Interviewer: The target is a DUF7683 domain-containing protein from Pseudomonas.

Target sequence: MKYIIEAFDKKTEFLAFKVNLPDGYDSQLAQIMKWTLLPRGGEGYNMTMDQIAAIEVIAGRPFYDDAHIFQITSKA

Starting minibinder: GEEEEEEEEEDEEEIMEKIEAALERLREVQAALAAAIASGASSEEIKQLKNNIKGLQLRLRYLKRKLKQKQ

Here is the predicted structure of the unmutated complex.
């Protein structure tokens, strides 16, 4: 499963940019997101600030700004 | 890897399948929220379920917009 962070402009909800996450973090991401129902692909989950901070560590760089809505999504 | 842009070759059928999957997931999370409220779950659990619903709703708006572009 490939995980991608998608940033949507708060005003327009257009997709503005993506951040690809490295492979191999499925279990850690599920723990951070508290997923009881694992993604099947194509779902989008909003993240809290604590979840964003943890996922920025996995991404290897910060990506948060307050002009966008950030979701984690998955692609088979 | 390189930044991969969303491919525009996603066809109408694939987008419709994603919409149906997101709708099914939304119903599942809405039912989980109702059950959590009825059982007196923590405010943190209820907040997370509501956040999941908001995320799926945003996803659905995005997918419906993509579908309209293909039609």
């Amino acid at each position: 499963m490939k995980y991608i962070i998608e940033a949507f402009d708060k005003k327009t909800e257009f997709l503005a940019f993506k951040v690809n996450l490295p492979d191999g973090y499925d279990s850690q991401l599920a723990q951070i997101m508290k997923w009881t129902l694992l993604p099947r692909g194509g779902e989008g989950y909003n993240m809290t600030m604590d979840q964003i901070a943890a996922i920025e560590v996995i991404a290897g760089r910060p990506f948060y700004d307050d002009a966008h809505i950030f979701q984690i999504t998955s692609k088979a | 890897g390189e930044e991969e842009e969303e491919e525009e070759e996603e066809d109408e059928e694939e987008i419709m399948e994603k919409i149906e999957a997101a709708l099914e997931r939304l119903r599942e999370v809405q039912a989980a929220l109702a059950a959590a409220i009825a059982s007196g779950a923590s405010s943190e659990e209820i907040k997370q379920l509501k956040n999941n619903i908001k995320g799926l709703q945003l996803r659905l708006r995005y997918l419906k917009r993509k579908l309209k572009q293909k039609q």

All structures and binding effects here come from computation, not measurement.

In the first trial, does E24L/R25K/G55E/L56E reduce the binder's affinity?

Designer: Yes, predicted affinity falls sharply. Originally, binder R25 forms a salt bridge with target E43, and binder G55's backbone hydrogen-bonds to target Q71. The variant cannot be placed reliably, so no single mutation can be blamed. The starting design remains the parent.

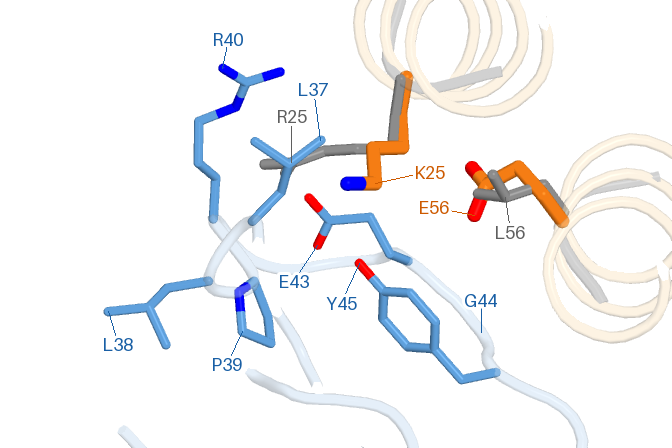
R25K and L56E overlaid on the parent's pose, with old side chains gray, new ones orange and target residues, including E43 and G44, blue. The close-ups each come from a single predicted structure, whose polar contacts are dashed; the text goes by what most predictions agree on, which may be fewer bonds.

Interviewer: Is A22N going to bind worse?

Designer: No, it is predicted to bind better and becomes the parent. Alanine has no stable contact, whereas asparagine rests against target E43 and hydrogen-bonds to the backbone of G42 and G44. Its short amide seems suited to this glycine-rich loop.

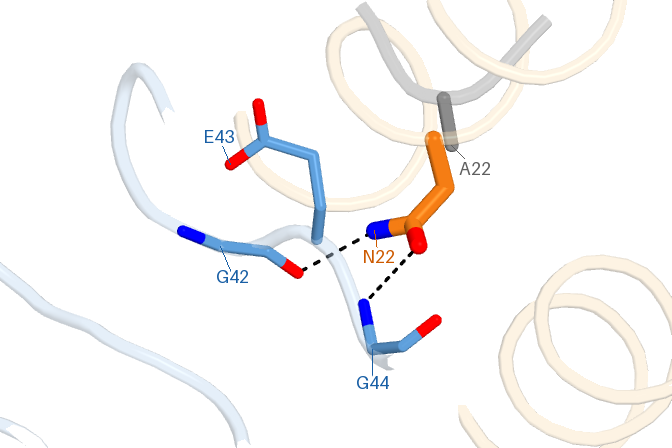
A22N beside target G42, E43 and G44.

Interviewer: Claim: E24I binds better than the parent. Agree or disagree?

Designer: Agree, as modelled, and it is kept. A salt bridge to target R40 gives way to a glancing contact, which does not explain the gain.

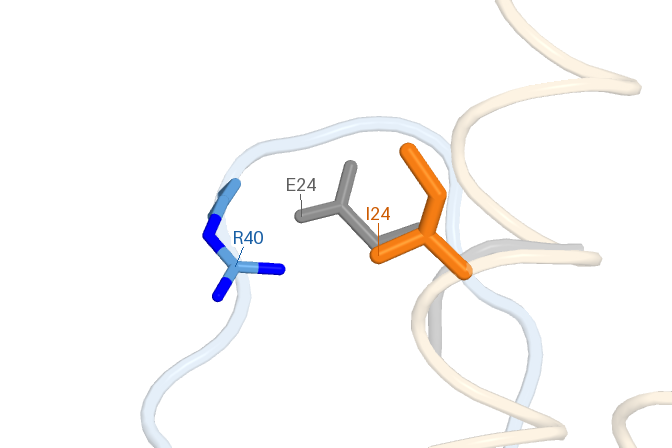
E24I beside target R40.

Interviewer: Tell me what R25Y does to affinity.

Designer: Predicted affinity hardly changes, so arginine stays. It hydrogen-bonds to target Y45 and the backbone of L37 and L38, and pairs with E43. Tyrosine simply lies against Y45. Less repulsion from target R40 may offset the lost bonds.

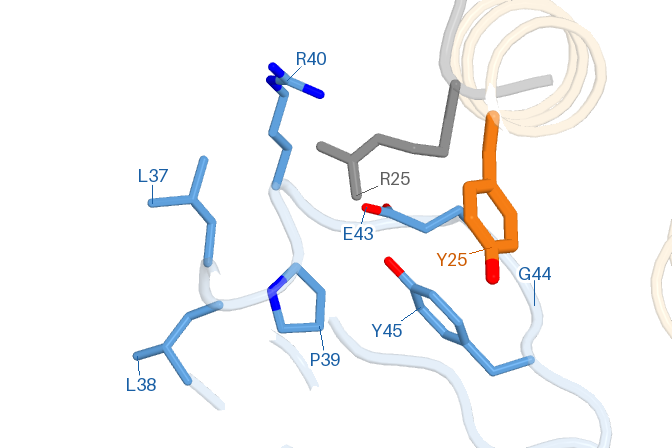
R25Y near target L37, R40, E43 and Y45.

Interviewer: Does E28L reduce affinity?

Designer: Yes, in the prediction, and it is dropped. Glutamate forms a salt bridge with target R40, while uncharged leucine finds no lasting partner.

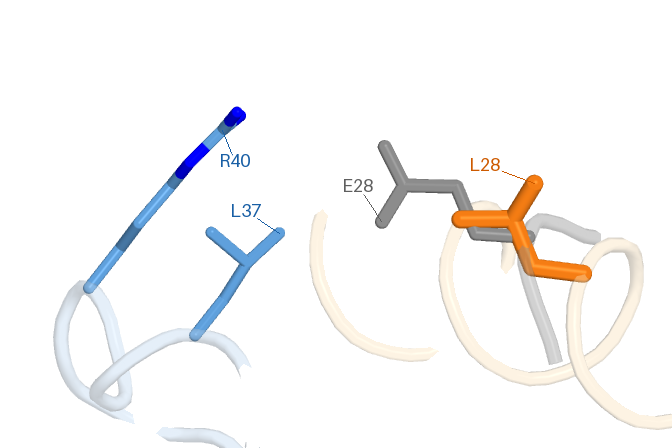
E28L near target L37 and R40.

Interviewer: Will N51S bind worse?

Designer: Yes, it is expected to, so asparagine stays. It only grazes target N46 and T48, while serine gains a backbone hydrogen bond to N46. However, binder R25 loses its hold on target L37, which may outweigh that.

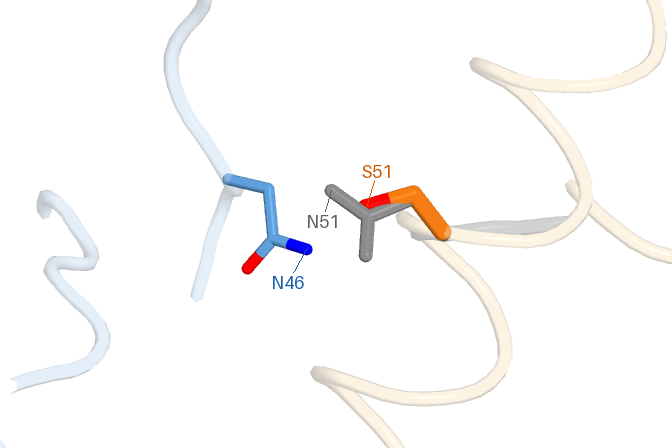
N51S beside target N46, with the old binder overlaid on the new pose.

Interviewer: Claim: E28F improves on the parent. Agree?

Designer: Disagree; predicted binding is far worse, and it is discarded. Phenylalanine also gives up the salt bridge to target R40 without a replacement, and binder R59 loses its hydrogen bond to target T73. Both substitutions suggest that negative charge matters here.

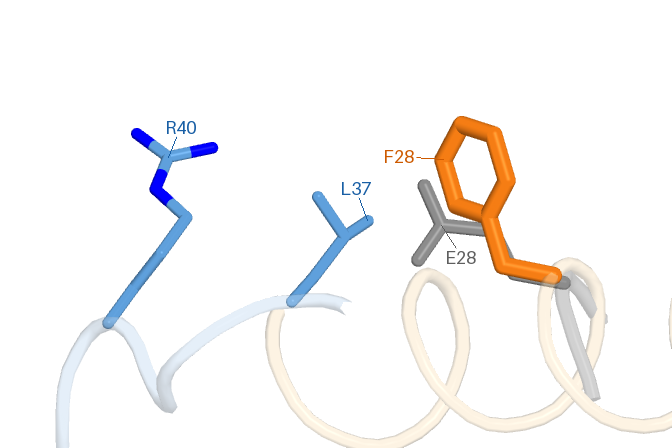
E28F near target L37 and R40.

Interviewer: What does A21N do to affinity?

Designer: It raises computed affinity and joins the parent. Alanine just brushes target G41; asparagine hydrogen-bonds to that backbone and leans on R40. Binder L56 also gains a backbone bond to target G44. This closer fit to the loop apparently outweighs binder R25's lost salt bridge to target E43.

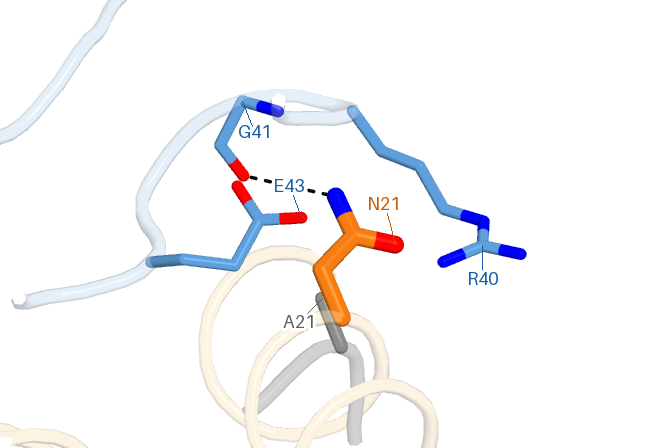
A21N beside target R40, G41 and E43.

Interviewer: Does R65P reduce affinity?

Designer: No, the prediction is about level, and the parent stands. Proline loses arginine's hydrogen bond to target E13's backbone and its contact with F14. A new salt bridge between binder E14 and target K75 may compensate.

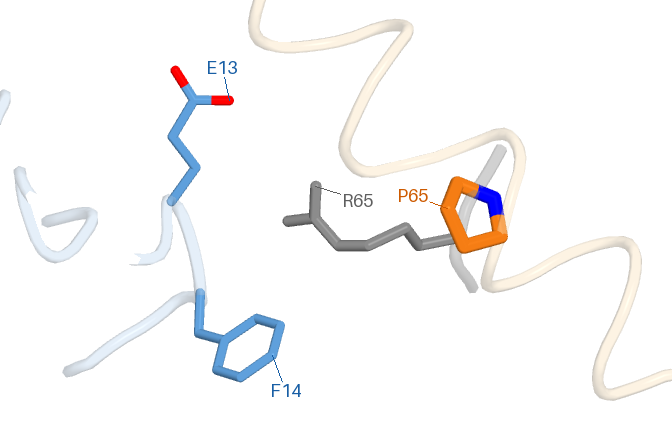
R65P near target E13 and F14.

Interviewer: Is K18M going to bind worse?

Designer: Yes, worse as modelled, so it is not adopted here. Both side chains touch target G42. The cost may lie elsewhere, since binder N52, L56 and L58 lose contact with target Y45, E43 and Q71, respectively.

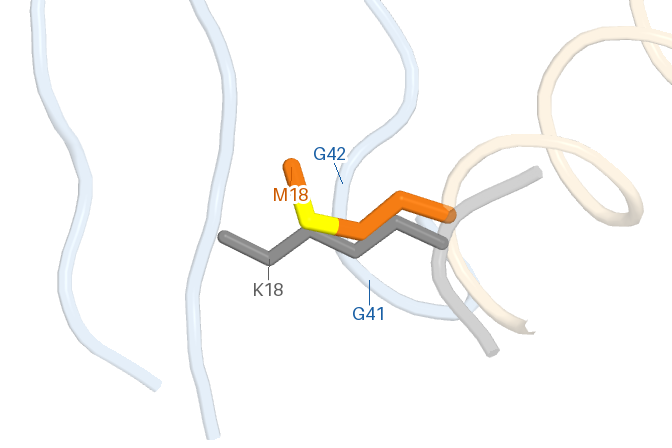
K18M beside target G41 and G42.

Interviewer: Claim: R25F makes a better binder. Agree or disagree?

Designer: Disagree; it is predicted to bind worse and is set aside. The ring contacts target E43 and Y45 but cannot make arginine's hydrogen bond to Y45. The binder shifts, and its L56 loses the backbone bond to target G44.

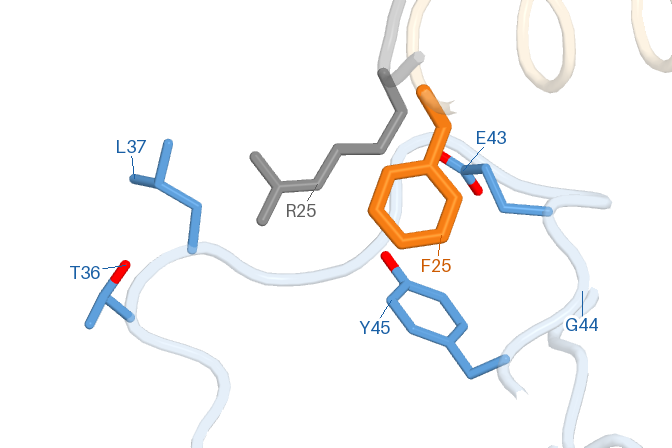
R25F near target L37, E43 and Y45.

Interviewer: Tell me what N22T/R27E/Q48N/R59K does to affinity.

Designer: It lowers predicted affinity greatly, so the parent stays. Binder T22 loses asparagine's bonds to target G42 and G44, a plausible cause, though not isolated. Binder K59 keeps the salt bridge to target E6, while positions 27 and 48 make little or no contact either way.

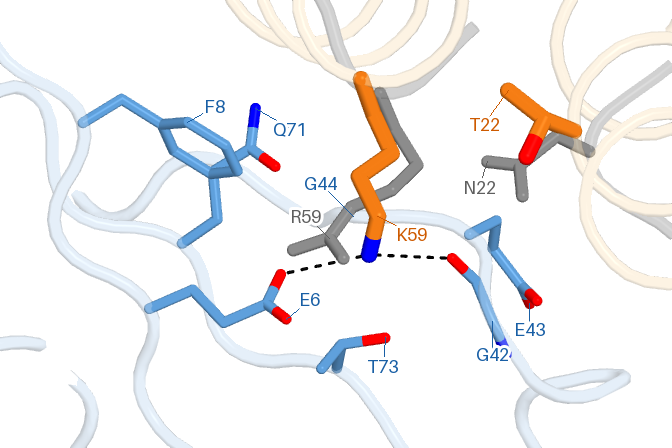
R59K and N22T near target E6, G42, G44 and T73.

Interviewer: Does N22R reduce affinity?

Designer: Yes, the computed drop is large, and it is rejected. Arginine only skims target G42, losing both of asparagine's backbone bonds. The binder moves, and its N21 lets go of target R40 and G41. Arginine is probably too long for this spot.

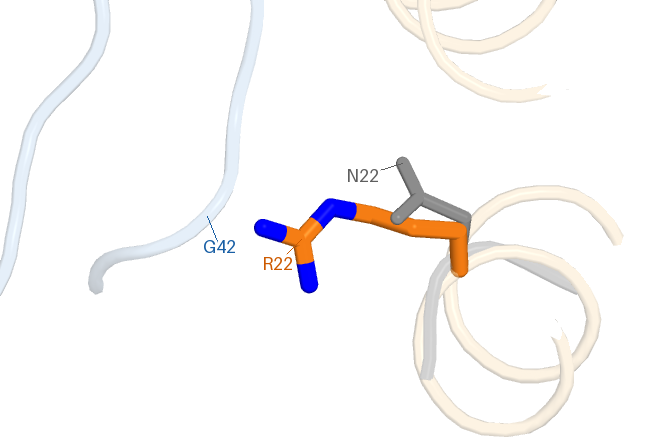
N22R beside target G42, with the old binder overlaid on the new pose.

Interviewer: Will I24E/R25G/R59K/K66V bind worse?

Designer: No, about equally in the prediction, so nothing is carried forward. Binder G25 loses arginine's contacts, while E24 settles against target R40. Binder K59 trades a hydrogen bond to target Q71 for bonds to G42 and T73, and binder position 66 stays uninvolved. Gains and losses may cancel.

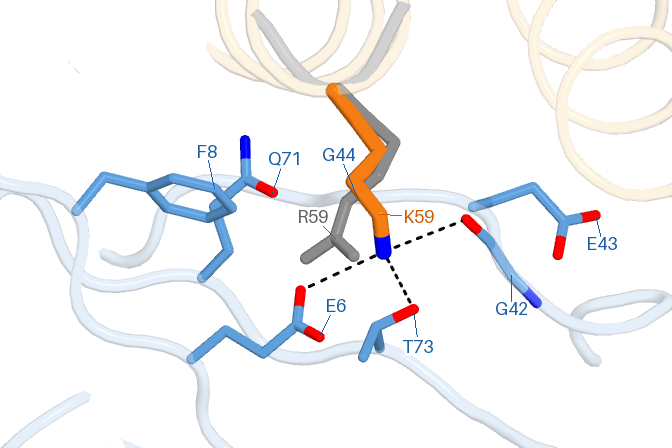
R59K near target E6, G42, Q71 and T73.

Interviewer: Claim: N21D binds better than the parent. Agree?

Designer: Disagree; modelled binding is far worse, so asparagine stays. Aspartate loses the contact with target R40 and the bond to G41's backbone, and binder N22 loses its bond to target G44. Aspartate's side chain cannot donate a hydrogen bond, and target E43 may repel it.

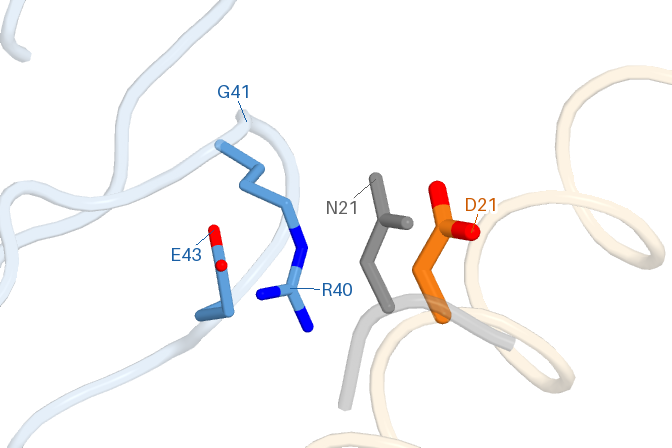
N21D beside target R40, G41 and E43.

Interviewer: What does E8D/K18N/R25N/G55A do to affinity?

Designer: Predicted affinity falls steeply, and the set is dropped. Binder N25 touches target Y45 but loses L37 and E43. Binder A55 adds contact with target N46, while neighbouring binder L56 loses its bond to target G44. Binder position 8 still lacks stable contacts, and 18 still meets target G42. No mutation can be singled out.

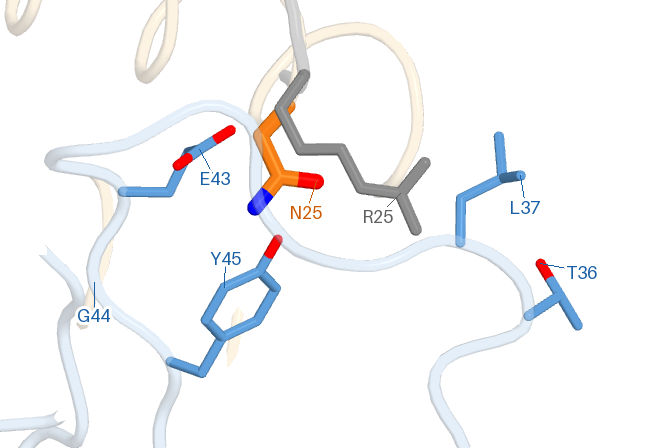
R25N near target L37, E43 and Y45.

Interviewer: Does K18M/N52D/L58W/R59K reduce affinity?

Designer: No, it raises predicted affinity, and all four are kept. Binder M18 and D52 retain contact with target G42 and Y45, respectively. Binder W58 sets a broader surface against target F8, E13 and I69, though it loses Q71. Binder K59 still pairs with target E6 and hydrogen-bonds to G42 and T73 instead of Q71. The credit belongs to the combination, especially as K18M alone is unfavourable.

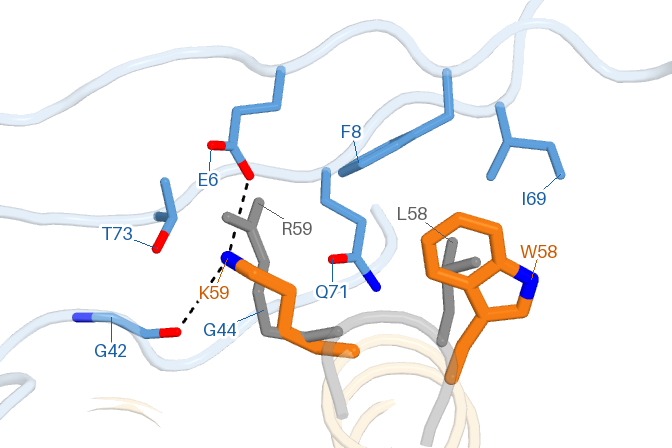
R59K and L58W near target E6, F8, I69 and T73.

Interviewer: Which design is best overall?

Designer: That one, A21N/A22N/E24I plus K18M/N52D/L58W/R59K. It is predicted to bind far better than the start, with a confidently modelled interface.

Its sequence: GEEEEEEEEEDEEEIMEMIENNLIRLREVQAALAAAIASGASSEEIKQLKNDIKGLQWKLRYLKRKLKQKQ

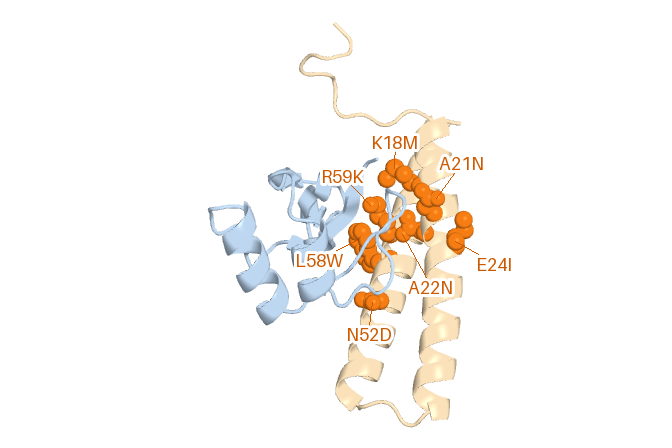
The final complex, with the target pale blue, the binder pale orange and side chains differing from the start as orange spheres.

Interviewer: What does this target want from a binder?

Designer: The predictions favour small, neutral amides at binder positions 21 and 22, bonding to the backbone of target G41, G42 and G44. They also favour glutamate at 28, facing target R40, and isoleucine over glutamate at 24. Arginine at 25 reaches several target residues, though tyrosine does about as well.

On the binder's second helix, the favoured design has a large hydrophobic side chain at 58 against target F8 and I69, and a positive charge at 59 facing target E6. Binder G55 and L56 supply backbone bonds to target Q71 and G44, though neither is varied alone.

The predictions argue against aspartate at binder position 21, arginine at 22, phenylalanine at 25, hydrophobic residues at 28 and serine at 51.